# Fitting a helical minibinder to a TNase-like domain

The site on this TNase-like domain-containing protein from Oscillatoriales poses a problem of mixed chemistry. A helix and its neighbouring loops present leucines, methionines and aromatic rings, interspersed with charged side chains and backbone polar groups. A binder has to cover the greasy surface while leaving those polar groups either a partner or access to water.

Every structure and binding effect described here is a computational prediction, not a measurement.

The target sequence: MVLVPVKVHSIVDGDTIKIIHRKGVINSRCRWIDCPEKGTKWGEEAKKYLEDLIFSNKELFFIEEYGADKYGRLLADWFIGSRELNIQVEMIRQGLAWDLLPLVRYNLPKRGILLCCDILMAQYEAYQQNLGIWGDKDFVLPGVRRMF

The starting binder, 82 residues long: MSYSKKNQKRLKKVAKSIKKAKKKVYNEYKKAGIDPDENARQVFKPMVIVSAKAMFKGLKKYGLDDILEEVLKNSKLAKKLL

Modelled complex:
């Protein structure tokens, strides 16, 4: 798919934003990751990190679209500086998200396979360093079934 | 743009290996009487570890050297998983 520059309207939470798209303001959902719930300690930390990352680089935000999810949100990969920084990998690296990779269901291009590998490796590294949610023993994960 | 048909089959084998490794952890906890969906914290650690290990083992086993090299460039921890 094509990587396109997009203007961000606002941040909903760590894995959902509002973007200015050709038909107005729409929700975009970050592909293959999940973030802590909005309103929780780590949900607010994830939202704040994402806000700072995007709005410190606001003319450099790009997406690659993957259609709509069942809620009508634009499923996309999010980037800073064209492909310089993948946002879902960065959120995972900081321990502010975890993977929802659907590895067996898709014929992925090489770029998509590398993204899956980067997510898994970034998650392993974040866990080993006790970053974010991994350093907080009180953090409750919503369940592991979604991981496979 | 996809890899060749041969490489796509190799990638599917790697993906299946990762899923199989995760499912093995899930089932081990269920057999031990620990509902993994109610005890996600306990189960998540081994799933993170086995996913990364299965990825590297699969990339090497099925000859996806270009991807393996790319991942190894970026992480000292990746080398420990080999």
């Amino acid at each position: 798919m094509v990587l396109v520059p997009v203007k961000v309207h606002s941040i909903v939470d760590g894995d959902t934003i509002k973007i200015i798209h050709r038909k107005g303001v729409i929700n975009s959902r970050c592909r293959w990751i999940d973030c802590p719930e909005k309103g929780t300690k780590w949900g607010e930390e994830a939202k704040k990190y994402l806000e700072d990352l995007i709005f410190s680089n606001k003319e450099l935000f790009f997406i690659e679209e993957y259609g709509a999810d069942k809620y009508g949100r634009l499923l996309a990969d999010w980037f800073i500086g064209s492909r310089e920084l993948n946002i879902q990998v960065e959120m995972i690296r900081q321990g502010l998200a975890w993977d929802l990779l659907p590895l067996v269901r898709y014929n992925l291009p090489k770029r998509g396979i590398l993204l899956c590998c980067d997510i898994l490796m970034a998650q392993y590294e974040a866990y080993q360093q006790n970053l974010g949610i991994w350093g907080d023993k009180d953090f409750v994960l919503p369940g592991v079934r979604r991981m496979f | 743009m996809s890899y060749s048909k041969k490489n796509q089959k190799r990638l599917k084998k790697v993906a299946k290996s990762i899923k199989k490794a995760k499912k093995k952890v899930y089932n081990e906890y269920k057999k031990a009487g620990i509902d993994p969906d109610e005890n996600a914290r306990q189960v998540f650690k081994p799933m993170v570890i086995v996913s990364a290990k299965a990825m590297f083992k699969g990339l090497k086993k099925y000859g996806l050297d270009d991807i393996l090299e790319e991942v190894l460039k970026n992480s000292k921890l990746a080398k420990k998983l080999l």

The binder's first helix lies against target Leu103 and Phe148. Its second runs from target Leu141 and Trp134 past Tyr124 to Cys117, its third meets target Lys110, Ile113 and Leu114, and its fourth sits by target Met121 and Glu125. Each step mutates the template, meaning the best design so far, and its mutations carry forward only if the variant ranks higher.

## The flanks and the target's helical face

Here's what tyrosine 3 to tryptophan, alanine 78 to methionine and leucine 81 to valine do to this binder: they keep predicted affinity about the same. Binder Trp3 adds target Pro109 to its contact with Lys110. In the fourth helix, Met78 takes up target Met121 and Tyr124 as Val81 releases them, which looks like an even trade.

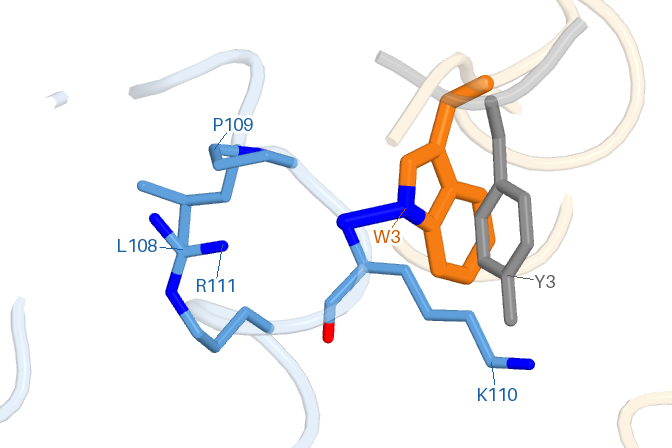
Tyrosine 3 to tryptophan beside target Pro109 and Lys110, with the old side chain gray, the new one orange and target residues blue. Dashes in these pictures mark polar contacts in a single prediction; some don't hold up in repeat predictions, and the text doesn't count them.

The binder is next altered by tyrosine 26 to tryptophan and aspartate 37 to arginine. Its modelled grip stays much as it was. Binder Tyr26, in the first helix, rests on target Val144 and Phe148, whereas tryptophan finds no lasting partner, and neither does Arg37 in the following loop. The tyrosine's packing seems dispensable here.

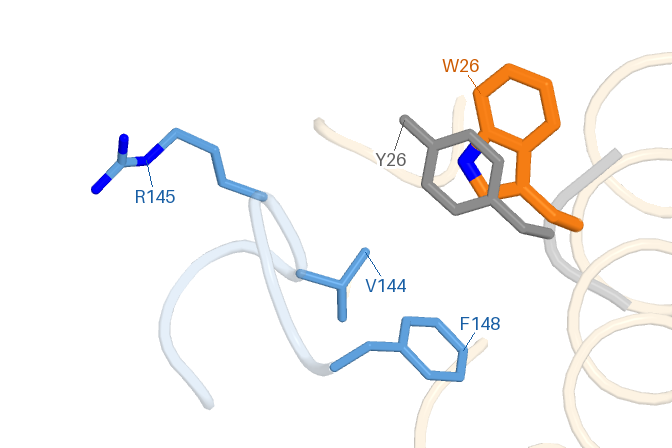
Tyrosine 26 to tryptophan, near target Val144, Arg145 and Phe148.

Changing glutamine 8 to leucine and valine 48 to serine weakens predicted binding. Binder Val48, in the second helix, lies against target Gln123 and Tyr124; serine hydrogen-bonds to the glutamine but leaves the ring. Position 8 has little contact before or after, so I suspect the lost nonpolar cover, though this step does not isolate it.

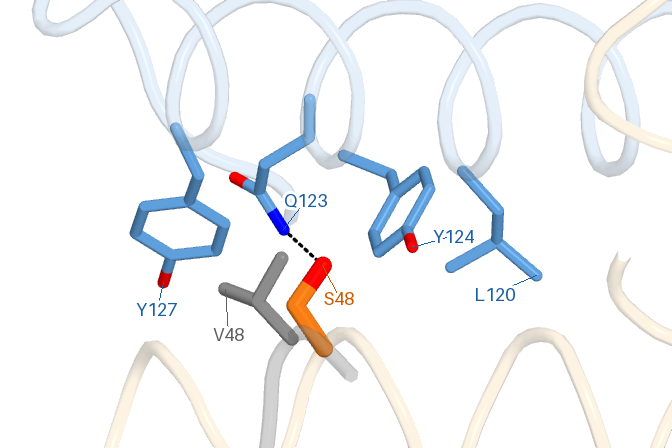
Valine 48 to serine, facing target Gln123, Tyr124 and Tyr127.

Computed binding with alanine 52 to leucine, methionine 55 to tryptophan and glutamate 70 to arginine worsens. Both enlarged second-helix residues change partners: position 52 moves from target Tyr124 to Leu120, and position 55 from target Cys117 and Leu120 to Leu103, Ile113 and Cys116. Binder Arg70 stays on target Leu114. Contacts also shift at binder Phe44 and Val48, suggesting that the bulk unseats the helix.

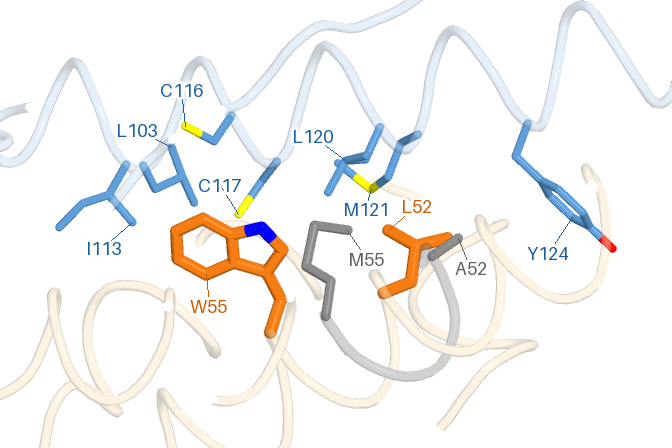
Methionine 55 to tryptophan and alanine 52 to leucine, among target Leu103, Ile113, Cys117, Leu120 and Tyr124.

## Around target Asp99, Val104 and Lys110

Here's what leucine 11 to alanine, lysine 22 to arginine and aspartate 37 to lysine do: they raise predicted affinity greatly, and this variant becomes the template. Binder Arg22 keeps the lysine's salt bridge to target Asp99 and its hydrogen bond to the Met147 backbone, and now also lies against Leu103. Binder Ala11 still touches target Ile113, while Lys37 only grazes target Val140.

Arginine's flat guanidinium group may suit a spot that needs both charge and packing. The smaller residue at 11 might also let the first helix settle, since binder Lys16 now reaches target Val104. The three mutations arrive together, so none can claim the gain alone.

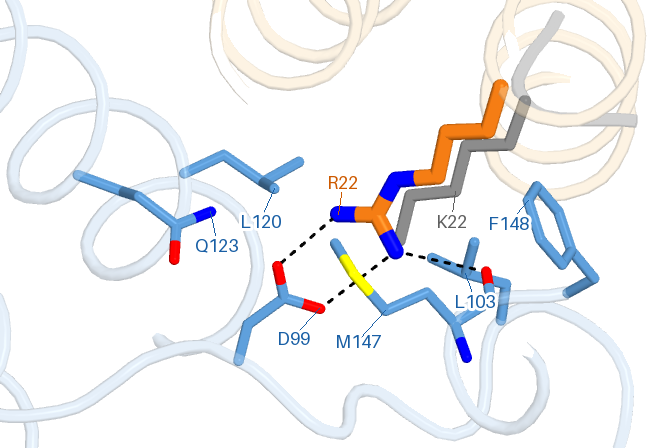
Lysine 22 to arginine, with target Asp99, Leu103, Met147 and Phe148.

The new template is altered by lysine 37 to threonine and aspartate 66 to methionine. Its predicted grip is essentially unchanged. Binder Thr37 stays clear of the target, and Met66 gives up the third helix's salt bridge to target Lys110. That ion pair apparently adds little, perhaps because water competes for both charges.

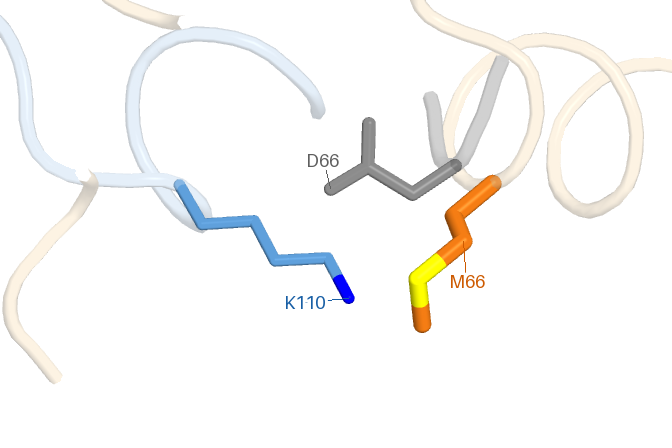
Aspartate 66 to methionine, opposite target Lys110.

Mutating lysine 16 to histidine leaves computed binding about where it was. The lysine reaches from the first helix to target Val104, which the shorter histidine only brushes. As a lone mutation, it argues that this contact is a minor one.

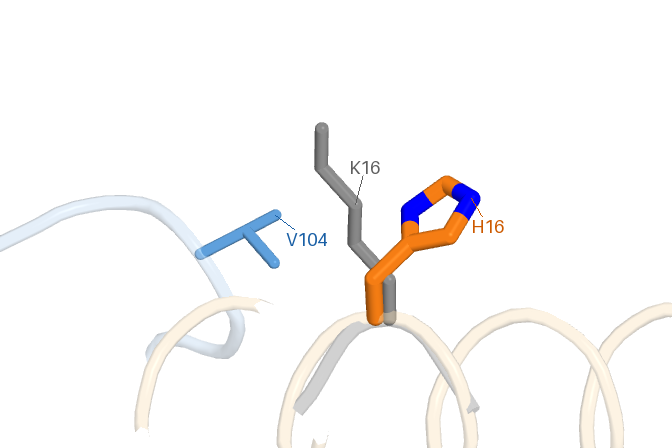
Lysine 16 to histidine, next to target Val104.

Predicted binding with glutamine 8 to histidine, lysine 23 to leucine and isoleucine 67 to leucine holds. Binder His8 keeps a hydrogen bond to the target's Leu108 backbone, and binder Leu23 sits more fully on target Phe148. Leucine at 67 covers target Lys110, Ile113 and Leu114 just as its isomer does, so the chemistry is largely conserved.

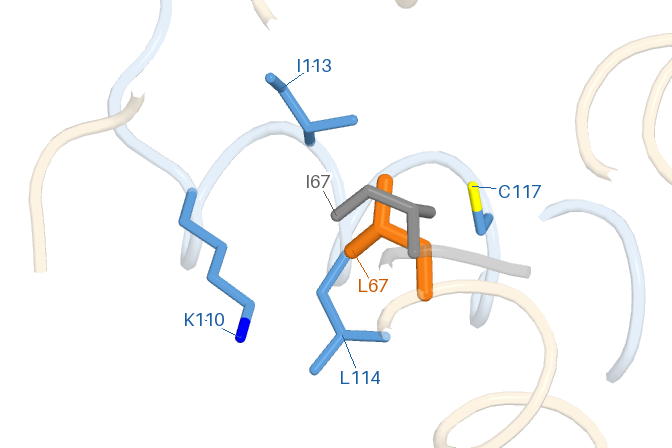
Isoleucine 67 to leucine, against target Lys110, Ile113 and Leu114.

## The target's C-terminal loop and the ends of its helical face

Here's what glutamine 8 to lysine, asparagine 27 to lysine and phenylalanine 44 to lysine do: they leave expected affinity roughly unchanged. Binder Lys8 loses the bond to target Leu108, and position 27 remains out of contact. In the second helix, Lys44 retains the ring's contacts with target Trp134, Leu141 and Met147, though not Val144. Its methylene chain presumably supplies enough nonpolar surface.

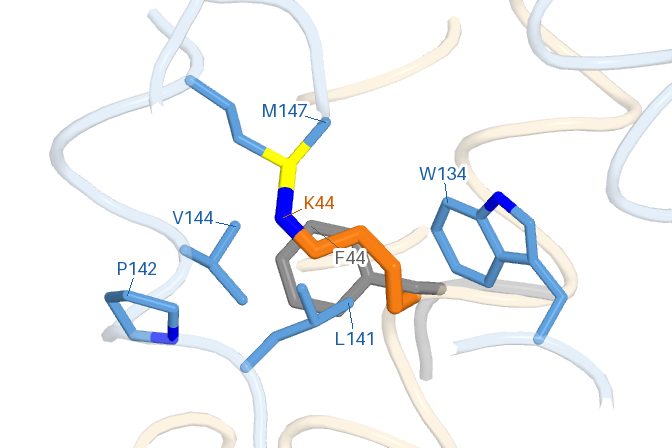
Phenylalanine 44 to lysine, among target Trp134, Leu141, Val144 and Met147.

The next step alters the binder's loops, with lysine 37 to methionine, glutamate 38 to lysine and serine 75 to threonine. The modelled grip stays about the same. Binder Met37 leans on target Arg145, while position 38 engages nothing. Binder Thr75 loses the serine's hydrogen bond to target Glu125, but binder Asn74 gains one to target Asp118, possibly in compensation.

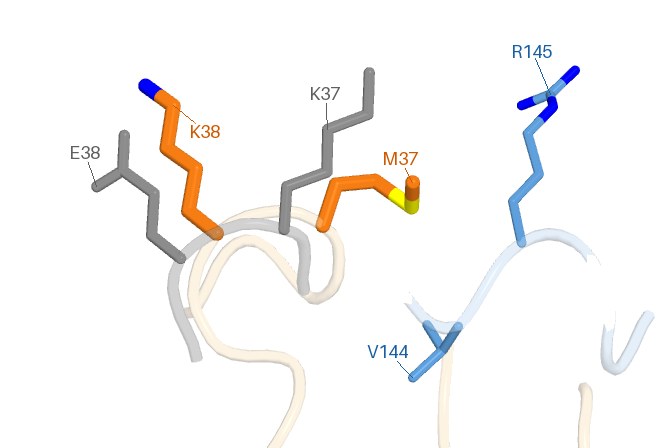
Lysine 37 to methionine and glutamate 38 to lysine near target Val144 and Arg145, with the old binder laid onto the new pose.

Changing isoleucine 67 to aspartate and leucine 77 to tyrosine weakens computed binding. Binder Asp67 takes over the salt bridge to target Lys110 from binder Asp66 and loses target Ile113. Binder Tyr77 keeps the leucine's partners, target Tyr124 and Glu125. The likelier cost is a carboxylate placed on a nonpolar patch with no net gain in ion pairing.

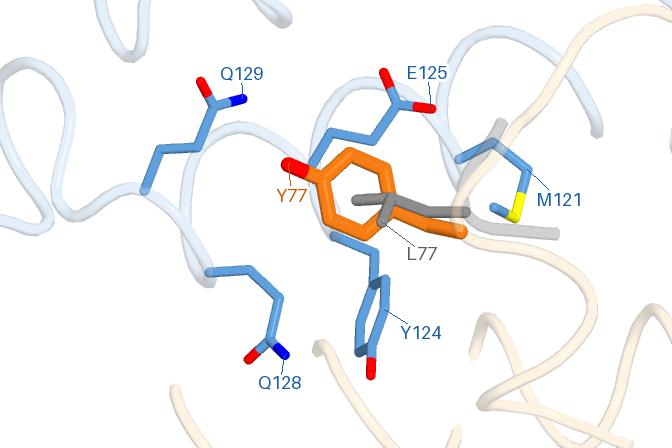
Leucine 77 to tyrosine, beside target Tyr124 and Glu125.

Binding with lysine 19 to tyrosine is predicted to hold. This first-helix residue gives up a hydrogen bond to the backbone of target Phe148, still lies against that residue, and adds target Leu103. The extra packing may simply offset the lost bond.

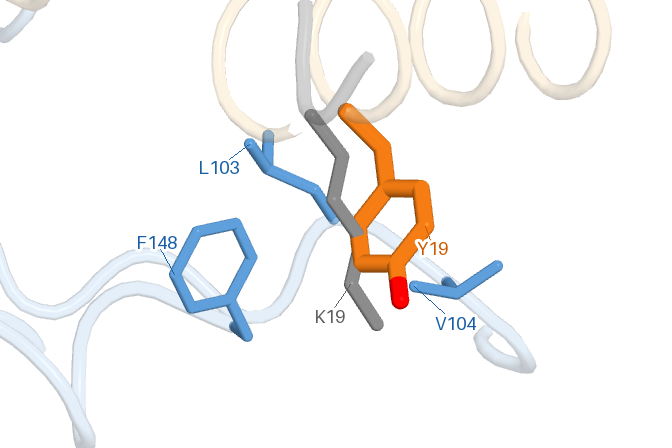
Lysine 19 to tyrosine, with target Leu103, Val104 and Phe148.

Here's what phenylalanine 44 to tyrosine does: it keeps computed affinity about level. The ring retains its neighbours and adds target Trp98 and a hydrogen bond to target Gln123. That bond may only repay the cost of taking the hydroxyl out of water. With lysine also accepted, position 44 looks tolerant for so well surrounded a residue.

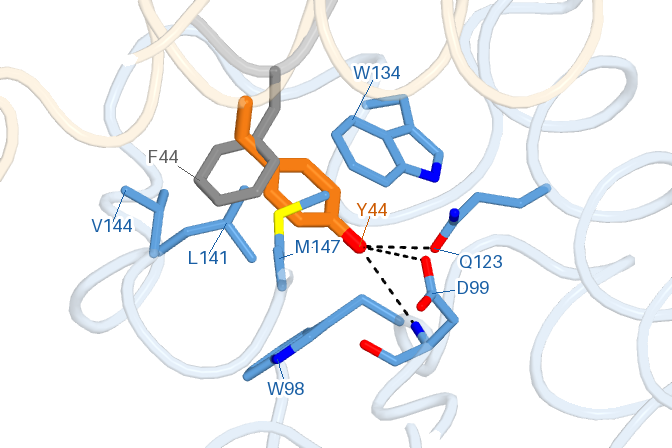
Phenylalanine 44 to tyrosine, among target Trp98, Gln123, Trp134 and Leu141.

## The binder's N-terminus and the target's loops

The binder is altered by methionine 1 to phenylalanine. Its expected grip hardly moves. The methionine merely skims target Pro109, Lys110 and Arg111, and the ring skims only the proline. A loose chain end probably gives a hydrophobic group little chance of burial.

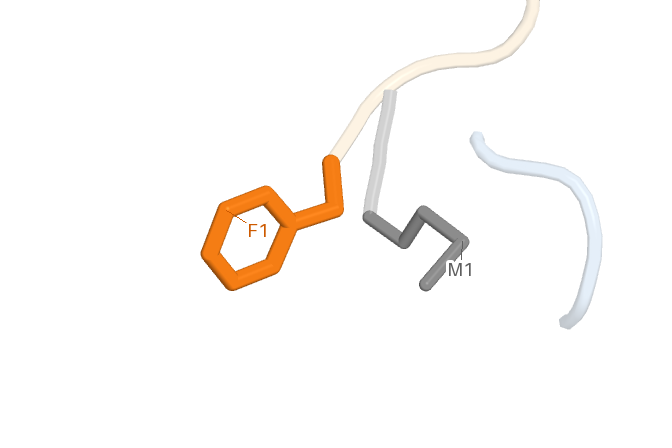
Methionine 1 to phenylalanine, with no target residue close enough to be drawn.

Mutating lysine 37 to aspartate and phenylalanine 56 to leucine strengthens predicted binding, and both enter the template. Position 37, back to its starting residue, now lies against target Arg145, where a negative charge makes sense. Binder Leu56 keeps the second helix's contact with target Met121 and may fit it more easily. Either could be responsible, but the earlier large gain evidently does not depend on keeping Lys37.

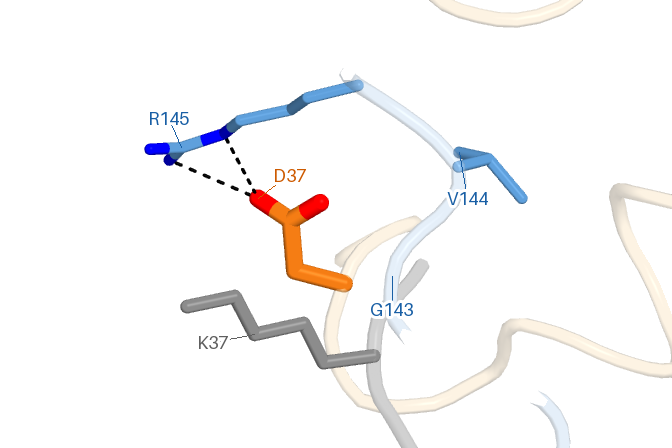
Lysine 37 to aspartate near target Gly143, Val144 and Arg145, with the old binder laid onto the new pose.

Modelled binding with arginine 22 to methionine and isoleucine 67 to tyrosine worsens. Binder Met22 still touches target Met147 and Phe148, but forfeits the Asp99 salt bridge, the backbone hydrogen bond and the Leu103 contact. Binder Tyr67 keeps the isoleucine's partners. I would suspect the lost polar anchor first, although the tyrosine's bulk could contribute.

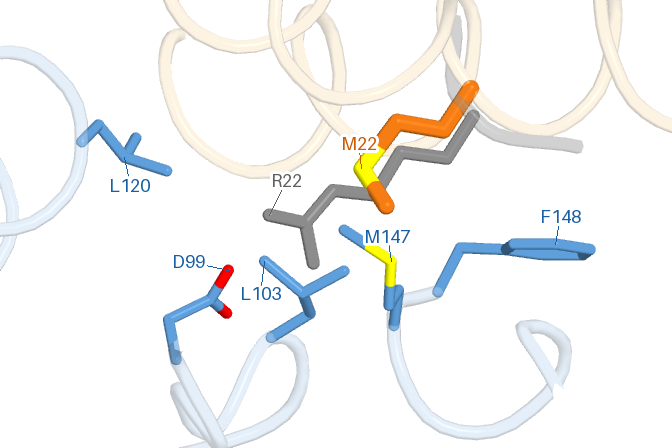
Arginine 22 to methionine, with target Asp99, Leu103, Met147 and Phe148.

Here's what glutamine 8 to asparagine does: it leaves predicted affinity much the same. The shorter amide still touches target Asn107 and bonds to the Leu108 backbone. Elsewhere, binder Arg41 loses hydrogen bonds to the backbone of target Ile133 and Trp134 at no apparent cost.

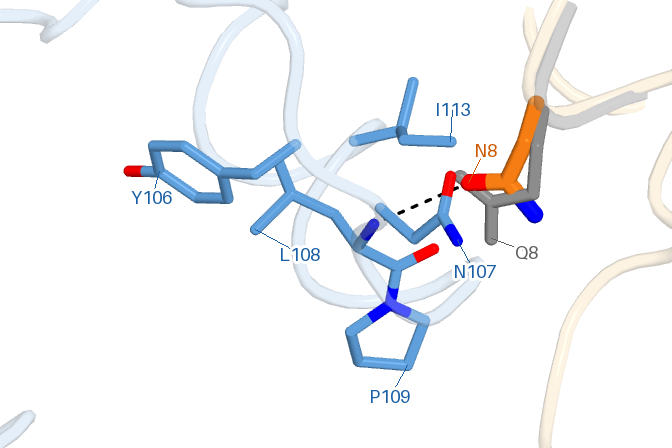
Glutamine 8 to asparagine, beside target Asn107 and Leu108.

The binder is altered by arginine 41 to phenylalanine. Its predicted grip tightens, and the mutation is kept. From the second helix, the arginine hydrogen-bonds to the backbone of target Ile133, Trp134 and Asp136; the ring instead nestles among target Ile133, Trp134, Phe139 and Leu141. Binder Lys45 also gains contact with target Trp134. Here the gain belongs to one mutation, probably because burying this nonpolar patch is worth more than bonds that water can replace.

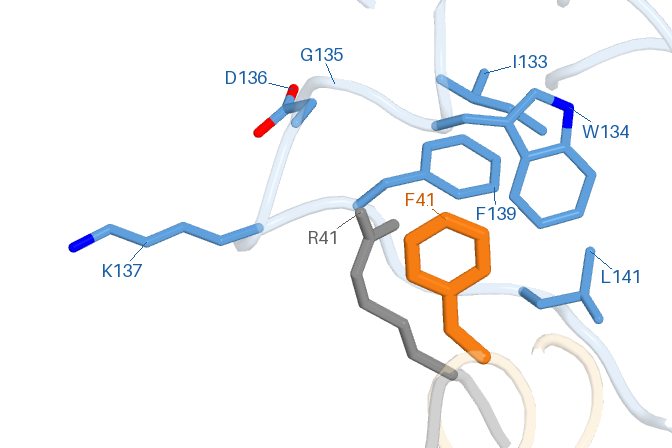
Arginine 41 to phenylalanine, among target Ile133, Trp134, Phe139 and Leu141.

## The whole interface

The best design overall: MSYSKKNQKRAKKVAKSIKKARKKVYNEYKKAGIDPDENAFQVFKPMVIVSAKAMLKGLKKYGLDDILEEVLKNSKLAKKLL

It differs from the start by Ala11, Arg22, Phe41 and Leu56 and ranks far higher in predicted binding, with a confidently modelled interface.

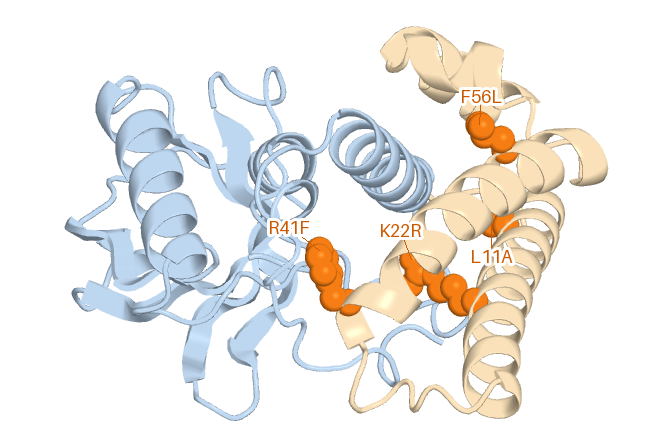
The final complex, with the target pale blue, the binder pale orange and side chains that differ from the start as orange spheres.

The predictions favor a largely nonpolar second helix. It offers an aromatic ring at 41 for the patch around target Trp134 and Phe139, then valine at 48, alanine at 52, methionine at 55 and leucine at 56 along the target's helix from Tyr127 to Cys117. In the third helix, position 67 suits isoleucine or leucine against target Ile113 and Leu114.

They also favor charge where it has a close partner. Arginine at 22 links target Asp99 to the Met147 backbone, accompanied in the same binder helix by a small residue at 11. Aspartate at 37 forms a salt bridge with target Arg145 in the final model. Binder positions 1, 8, 16, 19, 44 and 66 leave room for variation.

The changes to avoid, on these predictions, are serine at 48, added bulk at 52 and 55 together, aspartate or tyrosine at 67, and loss of the positive charge at 22. Those cautions, like all the preferences except phenylalanine at 41, are inferred from mutations made in combination.